Biochemist: The target is the addiction module toxin RelE from the Parcubacteria group: MYKVFPSNQYRKSLKRVAQHKDFNVKKLDEIVLLLKNSEKLAPQYKDHELKGEYTGIRECHIQNDMLLLYRKEKDVLVLLLVDIGTHSYLFE

The starting antibody Fv is: VH: QVQLVQSGGGLVKPGGSLRLSCAASGFKFDDAFMSWIRQAPGKGLEWVSDIDTDSQFKEYADFVKGRLTISRDNVKNSMYLHMNSLRVEDTAVYYCARENFILDVWGQGTLVTVSA VL: EIVMTQSPGTLSLSPGETATLSCRASQMDTIFLIAWYQQRRGQAPRLLIYGEDLRFTDTPDRFRGSGSGTDFILTISRLEPEDFAVYYCQYDSPLSWTFGQGTKLEIK

Structure prediction before any mutation:
Amino acid sequence: MYKVFPSNQYRKSLKRVAQHKDFNVKKLDEIVLLLKNSEKLAPQYKDHELKGEYTGIRECHIQNDMLLLYRKEKDVLVLLLVDIGTHSYLFE
Amino acid sequence: QVQLVQSGGGLVKPGGSLRLSCAASGFKFDDAFMSWIRQAPGKGLEWVSDIDTDSQFKEYADFVKGRLTISRDNVKNSMYLHMNSLRVEDTAVYYCARENFILDVWGQGTLVTVSA
Amino acid sequence: EIVMTQSPGTLSLSPGETATLSCRASQMDTIFLIAWYQQRRGQAPRLLIYGEDLRFTDTPDRFRGSGSGTDFILTISRLEPEDFAVYYCQYDSPLSWTFGQGTKLEIK
């Protein structure tokens, strides 16, 4: 089981995302629990590894146009929450 | 060495104002979230307010909202709590702390006494 | 709203004994850290344990955190005189901050 550590960038982005009334924090909690327990995400979460400057970081979908960026450090069993937000917020 | 040094407390009448200061050293202040926590005499710890790395997000406990303002100066490596419209129930020791997922560095505390 | 409930309120023991302090969260988020703080009389609190069971810098190995779900325990083995203090647990998540009310560990 991984220990979950939110980065400061994730914390700042989450505060921004949480201001949206459509944001479903329970979906975020469910996904993080699955990742913490090393469970494979179902296809609807569209979990995949990012390329280029984001190599080593994975992306999955929480809800419509809301993405979680994360990294697992298997040697020390850490799940690092890197960032959260819409595609445009994260990649523009 | 990592430390937080506080100043600015004292005795004030109800309705009065104070500014508490928290000076940081030994770490990258502009990379850290910062918090204020208070403790009334004989009571437990109570979160008051926090601020992110660049002052984009400031949060306050309901009991102080509208009366207290948190701020930071990343050039001076300092955080402040501006206290207005003080009430007797605001009497407490106020601690500043570095927020690194948890409160890992604490200041020594500053007593604020609000008394007629 | 998360409430942290600590028990017992006061624990009276002698040096050399083992203390067991409990902390219960009213509900569980997945993204949170449990921390334990020590406050000696007249001093600021200091962090002892974070991430449920990780000792912070300079925390003696006689301090052990454990727990899961909503139930967390701080165990202090081989109590020394300086360990008689008030202990607070804290629930810390990106969206919520809550302290327990404290457990006073006093010398018998």

How does it sit?

Structural biologist: Every structure and binding effect here is a computer prediction, not a measurement. Numbering runs sequentially along each chain; binder residues carry VH or VL, and the others are the target's.

VH faces a basic helix, where VH Glu99, Asp54 and Glu59 pair with Arg11, Lys12 and Lys15 respectively, and VH Phe57 lies against Lys12, Lys15 and Arg16. On a nearby strand, VH Phe101 and VL Leu33 meet Phe5, while VL Glu52 and Asp53 pair with Lys3. VL's first loop reaches another helix around Val32.

Biochemist: What's the likely effect of the first trial, VH Asp54Lys/VL Leu54Asn?

Structural biologist: Likely a large loss in binding. The variant has no reliable pose, so its contacts are unknown. VH Asp54 forms a salt bridge with Lys12, which a lysine would probably repel. VL Leu54 only grazes Lys3 and Phe5, but the two effects can't be separated.

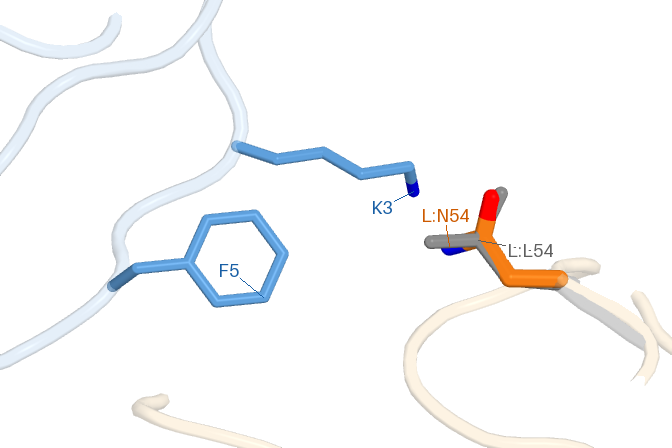
VL Leu54Asn overlaid on the earlier pose near Lys3 and Phe5, with the old side chain gray, the new one orange and target residues blue. These views use one predicted model apiece and draw its polar contacts as dashes; the text counts only contacts that most of the models share.

Biochemist: Does VH Gln56Arg/Phe57Trp improve on the starting design?

Structural biologist: No, predicted binding declines sharply, again without a dependable pose. Arginine would put positive charge where VH Gln56 touches Lys12, and tryptophan may be too bulky for the place VH Phe57 occupies along the helix.

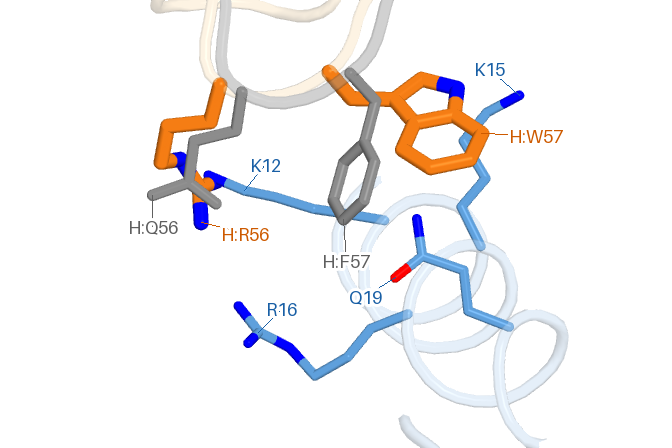
VH Gln56Arg/Phe57Trp overlaid on the earlier pose beside Lys12, Lys15, Arg16 and Gln19.

Biochemist: True or false: VH Asp54Ser alone would boost affinity.

Structural biologist: False; predicted affinity drops steeply. No convincing pose emerges. Serine is small and polar but can't form the salt bridge with Lys12, suggesting that the negative charge itself matters.

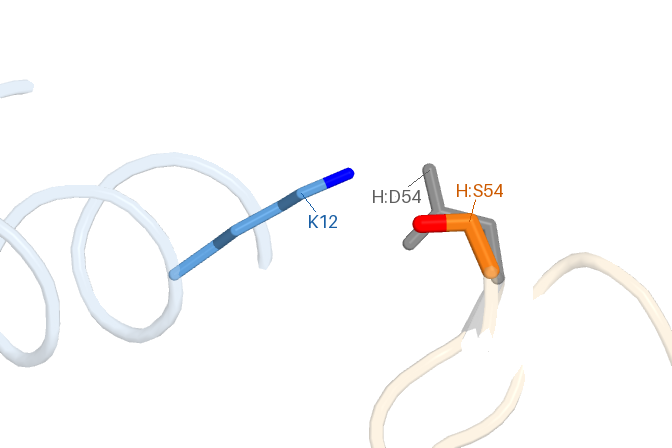
VH Asp54Ser overlaid on the earlier pose next to Lys12.

Biochemist: What should we expect from VH Phe57Asp/Phe101Val?

Structural biologist: Likely a large loss in binding. The model can't place this variant with confidence. Aspartate might seem suited to a basic helix, but lysine and arginine also have long hydrocarbon stems that a ring can cover. Valine, meanwhile, offers less surface than VH Phe101 lays against Phe5, Pro6 and Ser7. Either loss could be responsible.

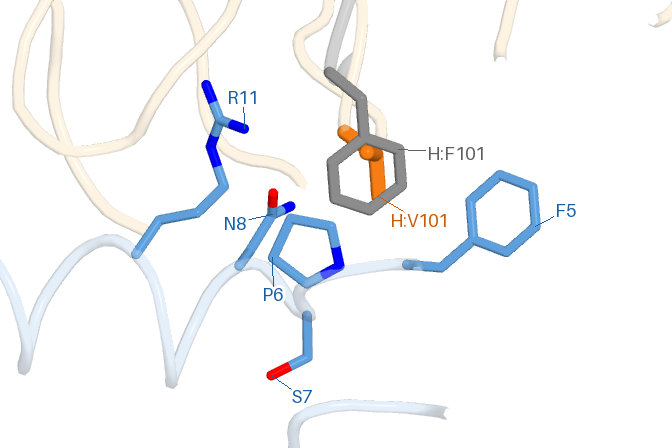
VH Phe101Val with Phe5, Pro6, Ser7, Asn8 and Arg11.

Biochemist: Does VL Asp92Met/Pro94Val bind better than the starting design?

Structural biologist: Yes, predicted binding improves, and this becomes the working design. Neither side chain at VL 92 keeps a steady target contact. VL Pro94 touches Pro6, Tyr10, Arg11 and Leu14, whereas valine here touches just Leu14. VL Ile31 trades Leu28 and Leu81 for Val4, and VL Leu95 leaves Leu14. Replacing proline may let the loop settle differently, but the contacts don't explain the gain.

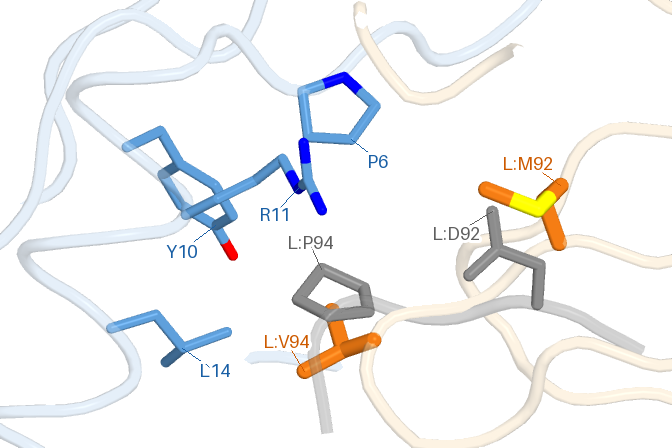
VL Asp92Met/Pro94Val with Pro6, Tyr10, Arg11 and Leu14.

Biochemist: True or false: adding VL Leu95Tyr would raise affinity.

Structural biologist: True, predicted affinity goes up, and the mutation joins the working design. The leucine has no stable contact by now, while the longer tyrosine brushes Val25 and Asp29. That reach may help, though so light a touch is only a partial explanation.

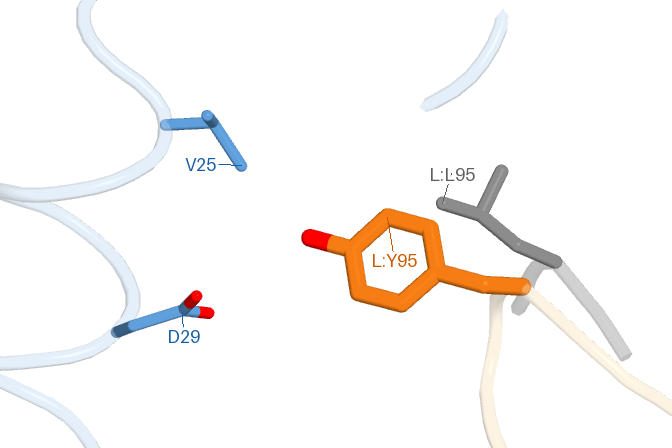
VL Leu95Tyr near Val25 and Asp29.

Biochemist: What's the likely effect of VH Gln56Thr/Phe101Leu?

Structural biologist: Likely a loss in binding. In the working design, VH Gln56 hydrogen-bonds to Lys12 and Arg16; the shorter threonine only skims Lys12. VH Phe101 rests on Pro6 and Arg11, and leucine on Phe5 and Pro6. The missing hydrogen bonds or the missing ring could account for it.

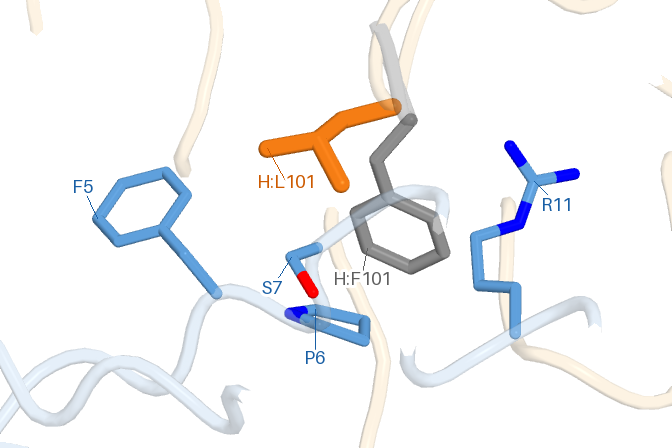
VH Phe101Leu with Phe5, Pro6, Ser7 and Arg11.

Biochemist: Against the working design, does VH Leu103Asp/VL Ile31Thr improve binding?

Structural biologist: Yes, binding is predicted to improve, so both mutations are carried forward. VH 103 has no lasting target contact before or after, and VL Thr31 keeps isoleucine's packing on Val4 and Val32. Elsewhere, VH Glu99 gains a backbone hydrogen bond with Arg11, VH Ile102 meets Phe5 and VL Glu52 regains its salt bridge with Lys3, although VH Phe57 leaves Lys12. The benefit looks indirect, and neither mutation can claim it alone.

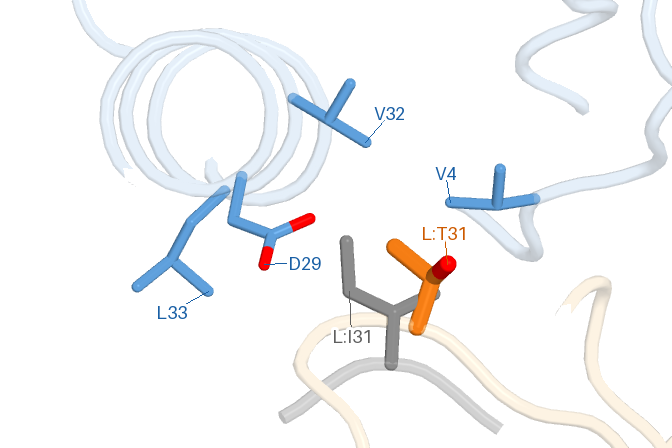
VL Ile31Thr with Val4, Asp29, Val32 and Leu33.

Biochemist: True or false: VH Phe57Leu/VL Thr31Tyr would strengthen binding.

Structural biologist: False; predicted affinity goes down. VH Phe57 spans Lys15, Arg16 and Gln19, while leucine covers Lys12 and Lys15. VL Tyr31 gives up Val4 and Val32 to hydrogen-bond with Tyr10 and lean on it and Leu81, and VL Thr30 picks up Val32. These new contacts apparently don't repay what is lost.

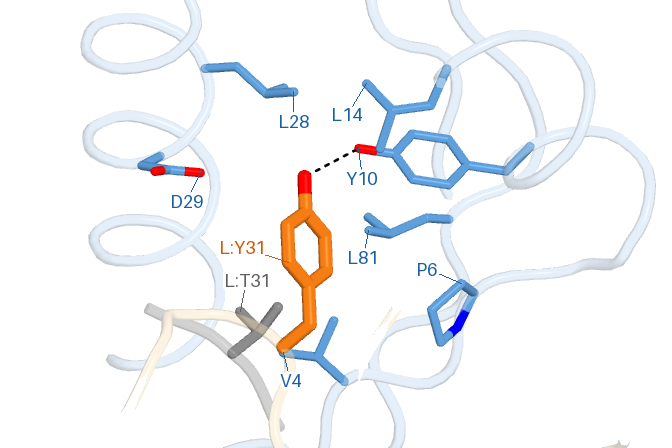
VL Thr31Tyr among Val4, Tyr10, Leu28 and Leu81.

Biochemist: What is VH Thr53Pro/VL Leu54Phe likely to do?

Structural biologist: Likely weaken binding greatly. Proline sits closer against Lys12 than threonine does, and phenylalanine touches Lys3 as leucine does, but the pose shifts. VL Glu52 gains Lys36 and VL Val94 gains Lys15, while VH Asp52 loses its salt bridge with Lys12, VH Gln56 its hydrogen bond there, and VL Thr31 its contact with Val4. Proline may distort the loop holding Lys12, though the trial doesn't isolate it.

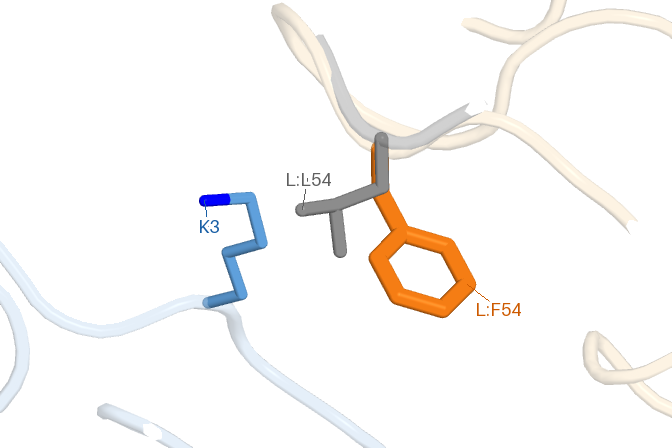
VL Leu54Phe beside Lys3, with the old binder overlaid on the new pose.

Biochemist: Does VH Phe57Leu/Ile102Phe bind better than the working design?

Structural biologist: No, modelled binding declines. Leucine keeps Lys15 but misses Arg16 and Gln19, while VH Phe102 simply takes over isoleucine's contact with Phe5. VH Gln56 also loses its hydrogen bond to Lys12, and VL Thr31 loses Val32. Reduced coverage of the basic helix is a plausible cause.

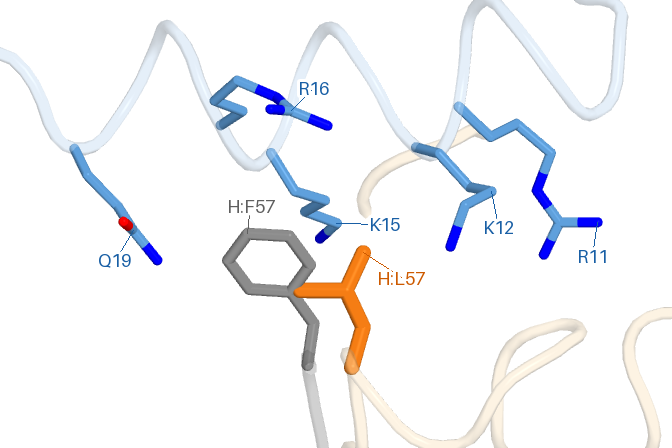
VH Phe57Leu along Arg11, Lys12, Lys15, Arg16 and Gln19.

Biochemist: True or false: VH Phe101Trp/VL Leu54Val would boost affinity.

Structural biologist: False; computed affinity falls a long way. Valine still touches Lys3. Tryptophan keeps phenylalanine's contact with Pro6 but exchanges Phe5 for Arg11, and VH Ile102 loses Phe5 too. VH Phe57 trades Gln19 for Lys12, and VH Gln56 loses its hydrogen bond. The larger ring may disturb the packing around Phe5.

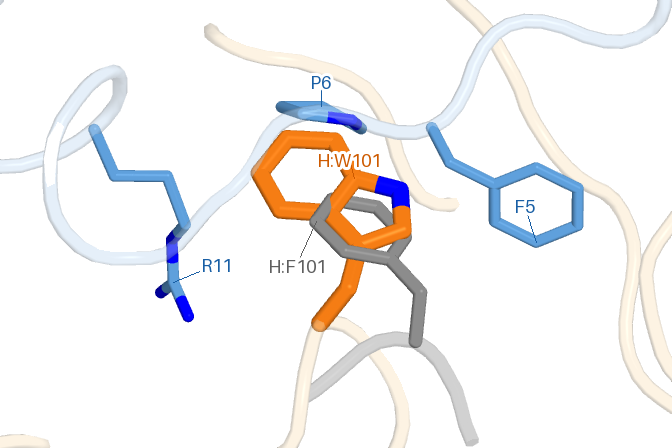
VH Phe101Trp with Phe5, Pro6 and Arg11.

Biochemist: What's the likely effect of VL Leu33Glu?

Structural biologist: Likely a large loss in binding. Leucine lies against Phe5; glutamate instead hydrogen-bonds to the backbone of Val4. Contacts from VL Thr31 to Val4, VL Trp97 to Arg11 and VH Phe57 to Gln19 also disappear. A charged group is costly to strip of water, and the new bond probably can't compensate for that and the lost hydrophobic packing.

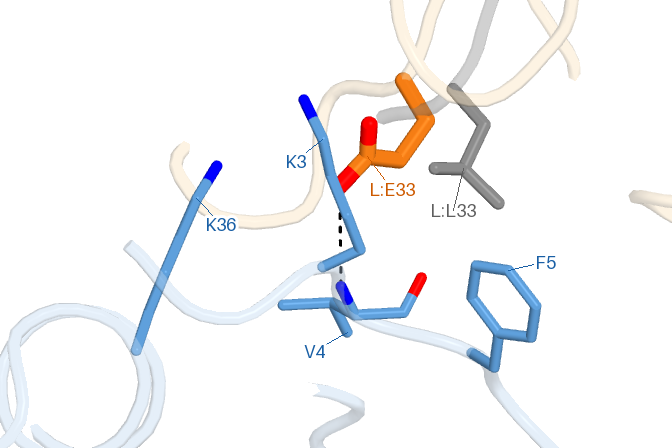
VL Leu33Glu with Lys3, Val4, Phe5 and Lys36.

Biochemist: Does VH Asp54Gly/VL Tyr50Trp improve on the working design?

Structural biologist: No, predicted binding is much weaker. Glycine removes the salt bridge with Lys12, and VH Asp52 loses its own. VL Tyr50, a framework residue, rests on Phe5, but tryptophan finds no steady contact, and VL Leu33 leaves Phe5 as well. VH Gln56 gains a hydrogen bond to Arg16, while VH Phe57 loses Gln19. The serine trial suggests that losing the aspartate could be enough.

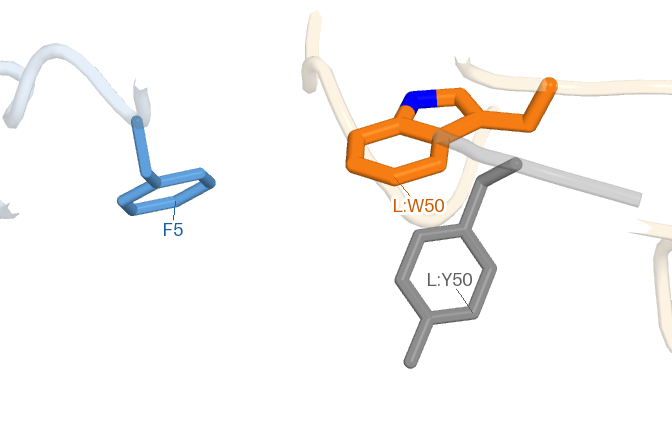
VL Tyr50Trp near Phe5.

Biochemist: True or false: VH Phe57Leu/VL Thr30Glu would raise affinity.

Structural biologist: False; expected affinity drops sharply. VL Thr30 touches Asp29. Glutamate adds Val32 and Leu33, plus a salt bridge and backbone hydrogen bond with Lys36, and VH Asp50 picks up Lys15. But VH Leu57 again misses Arg16 and Gln19, VH Gln56 loses its bond to Lys12, and VH Phe101 leaves Phe5. Glutamate's charge beside Asp29 may add to the cost.

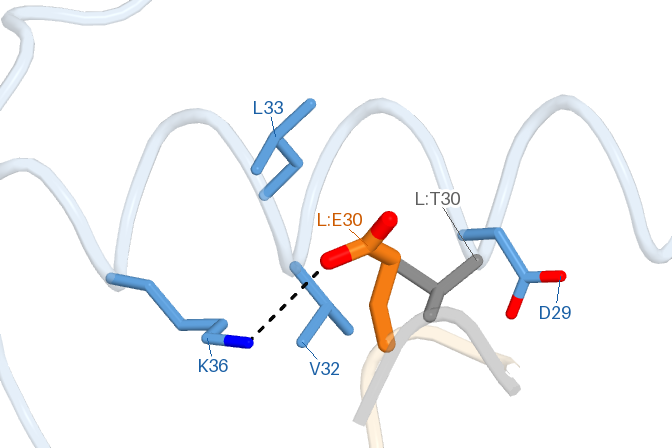
VL Thr30Glu with Asp29, Val32, Leu33 and Lys36.

Biochemist: Which design comes out best overall?

Structural biologist: The one carrying VH Leu103Asp and VL Ile31Thr/Asp92Met/Pro94Val/Leu95Tyr. It has a confidently modelled interface and is predicted to bind far better than the start.

Its sequence is: VH: QVQLVQSGGGLVKPGGSLRLSCAASGFKFDDAFMSWIRQAPGKGLEWVSDIDTDSQFKEYADFVKGRLTISRDNVKNSMYLHMNSLRVEDTAVYYCARENFIDDVWGQGTLVTVSA VL: EIVMTQSPGTLSLSPGETATLSCRASQMDTTFLIAWYQQRRGQAPRLLIYGEDLRFTDTPDRFRGSGSGTDFILTISRLEPEDFAVYYCQYMSVYSWTFGQGTKLEIK

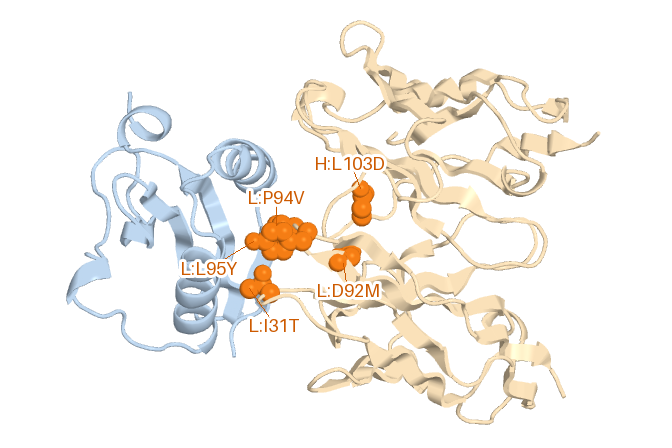
The whole final complex, with the target pale blue, the binder pale orange and side chains that differ from the start as orange spheres.

Biochemist: So what does this target want from a binder?

Structural biologist: The predictions favor acidic partners for its basic residues: VH Asp52 and Asp54 for Lys12, VH Glu59 for Lys15, VH Glu99 for Arg11, and VL Glu52 and Asp53 for Lys3. Alongside, they favor VH Gln56 as a hydrogen-bonding partner and VH Phe57 lying along the helix.

Phe5 appears to want hydrophobic cover from VH Phe101 and Ile102 and VL Leu33 and Tyr50. The best design also has compact VL Thr31 against Val4 and Val32, VL Val94 against Pro6, Tyr10 and Leu14, and tyrosine at VL 95.

The clearest things to avoid, supported by single mutations, are removing the charge at VH 54 and introducing one at VL 33. Every replacement of VH Phe57, VH Phe101 or VL Leu54 also fares worse, though always alongside another mutation. The predictions favor preserving the contacts around Lys12 and Phe5 over trading them for new ones at the edge.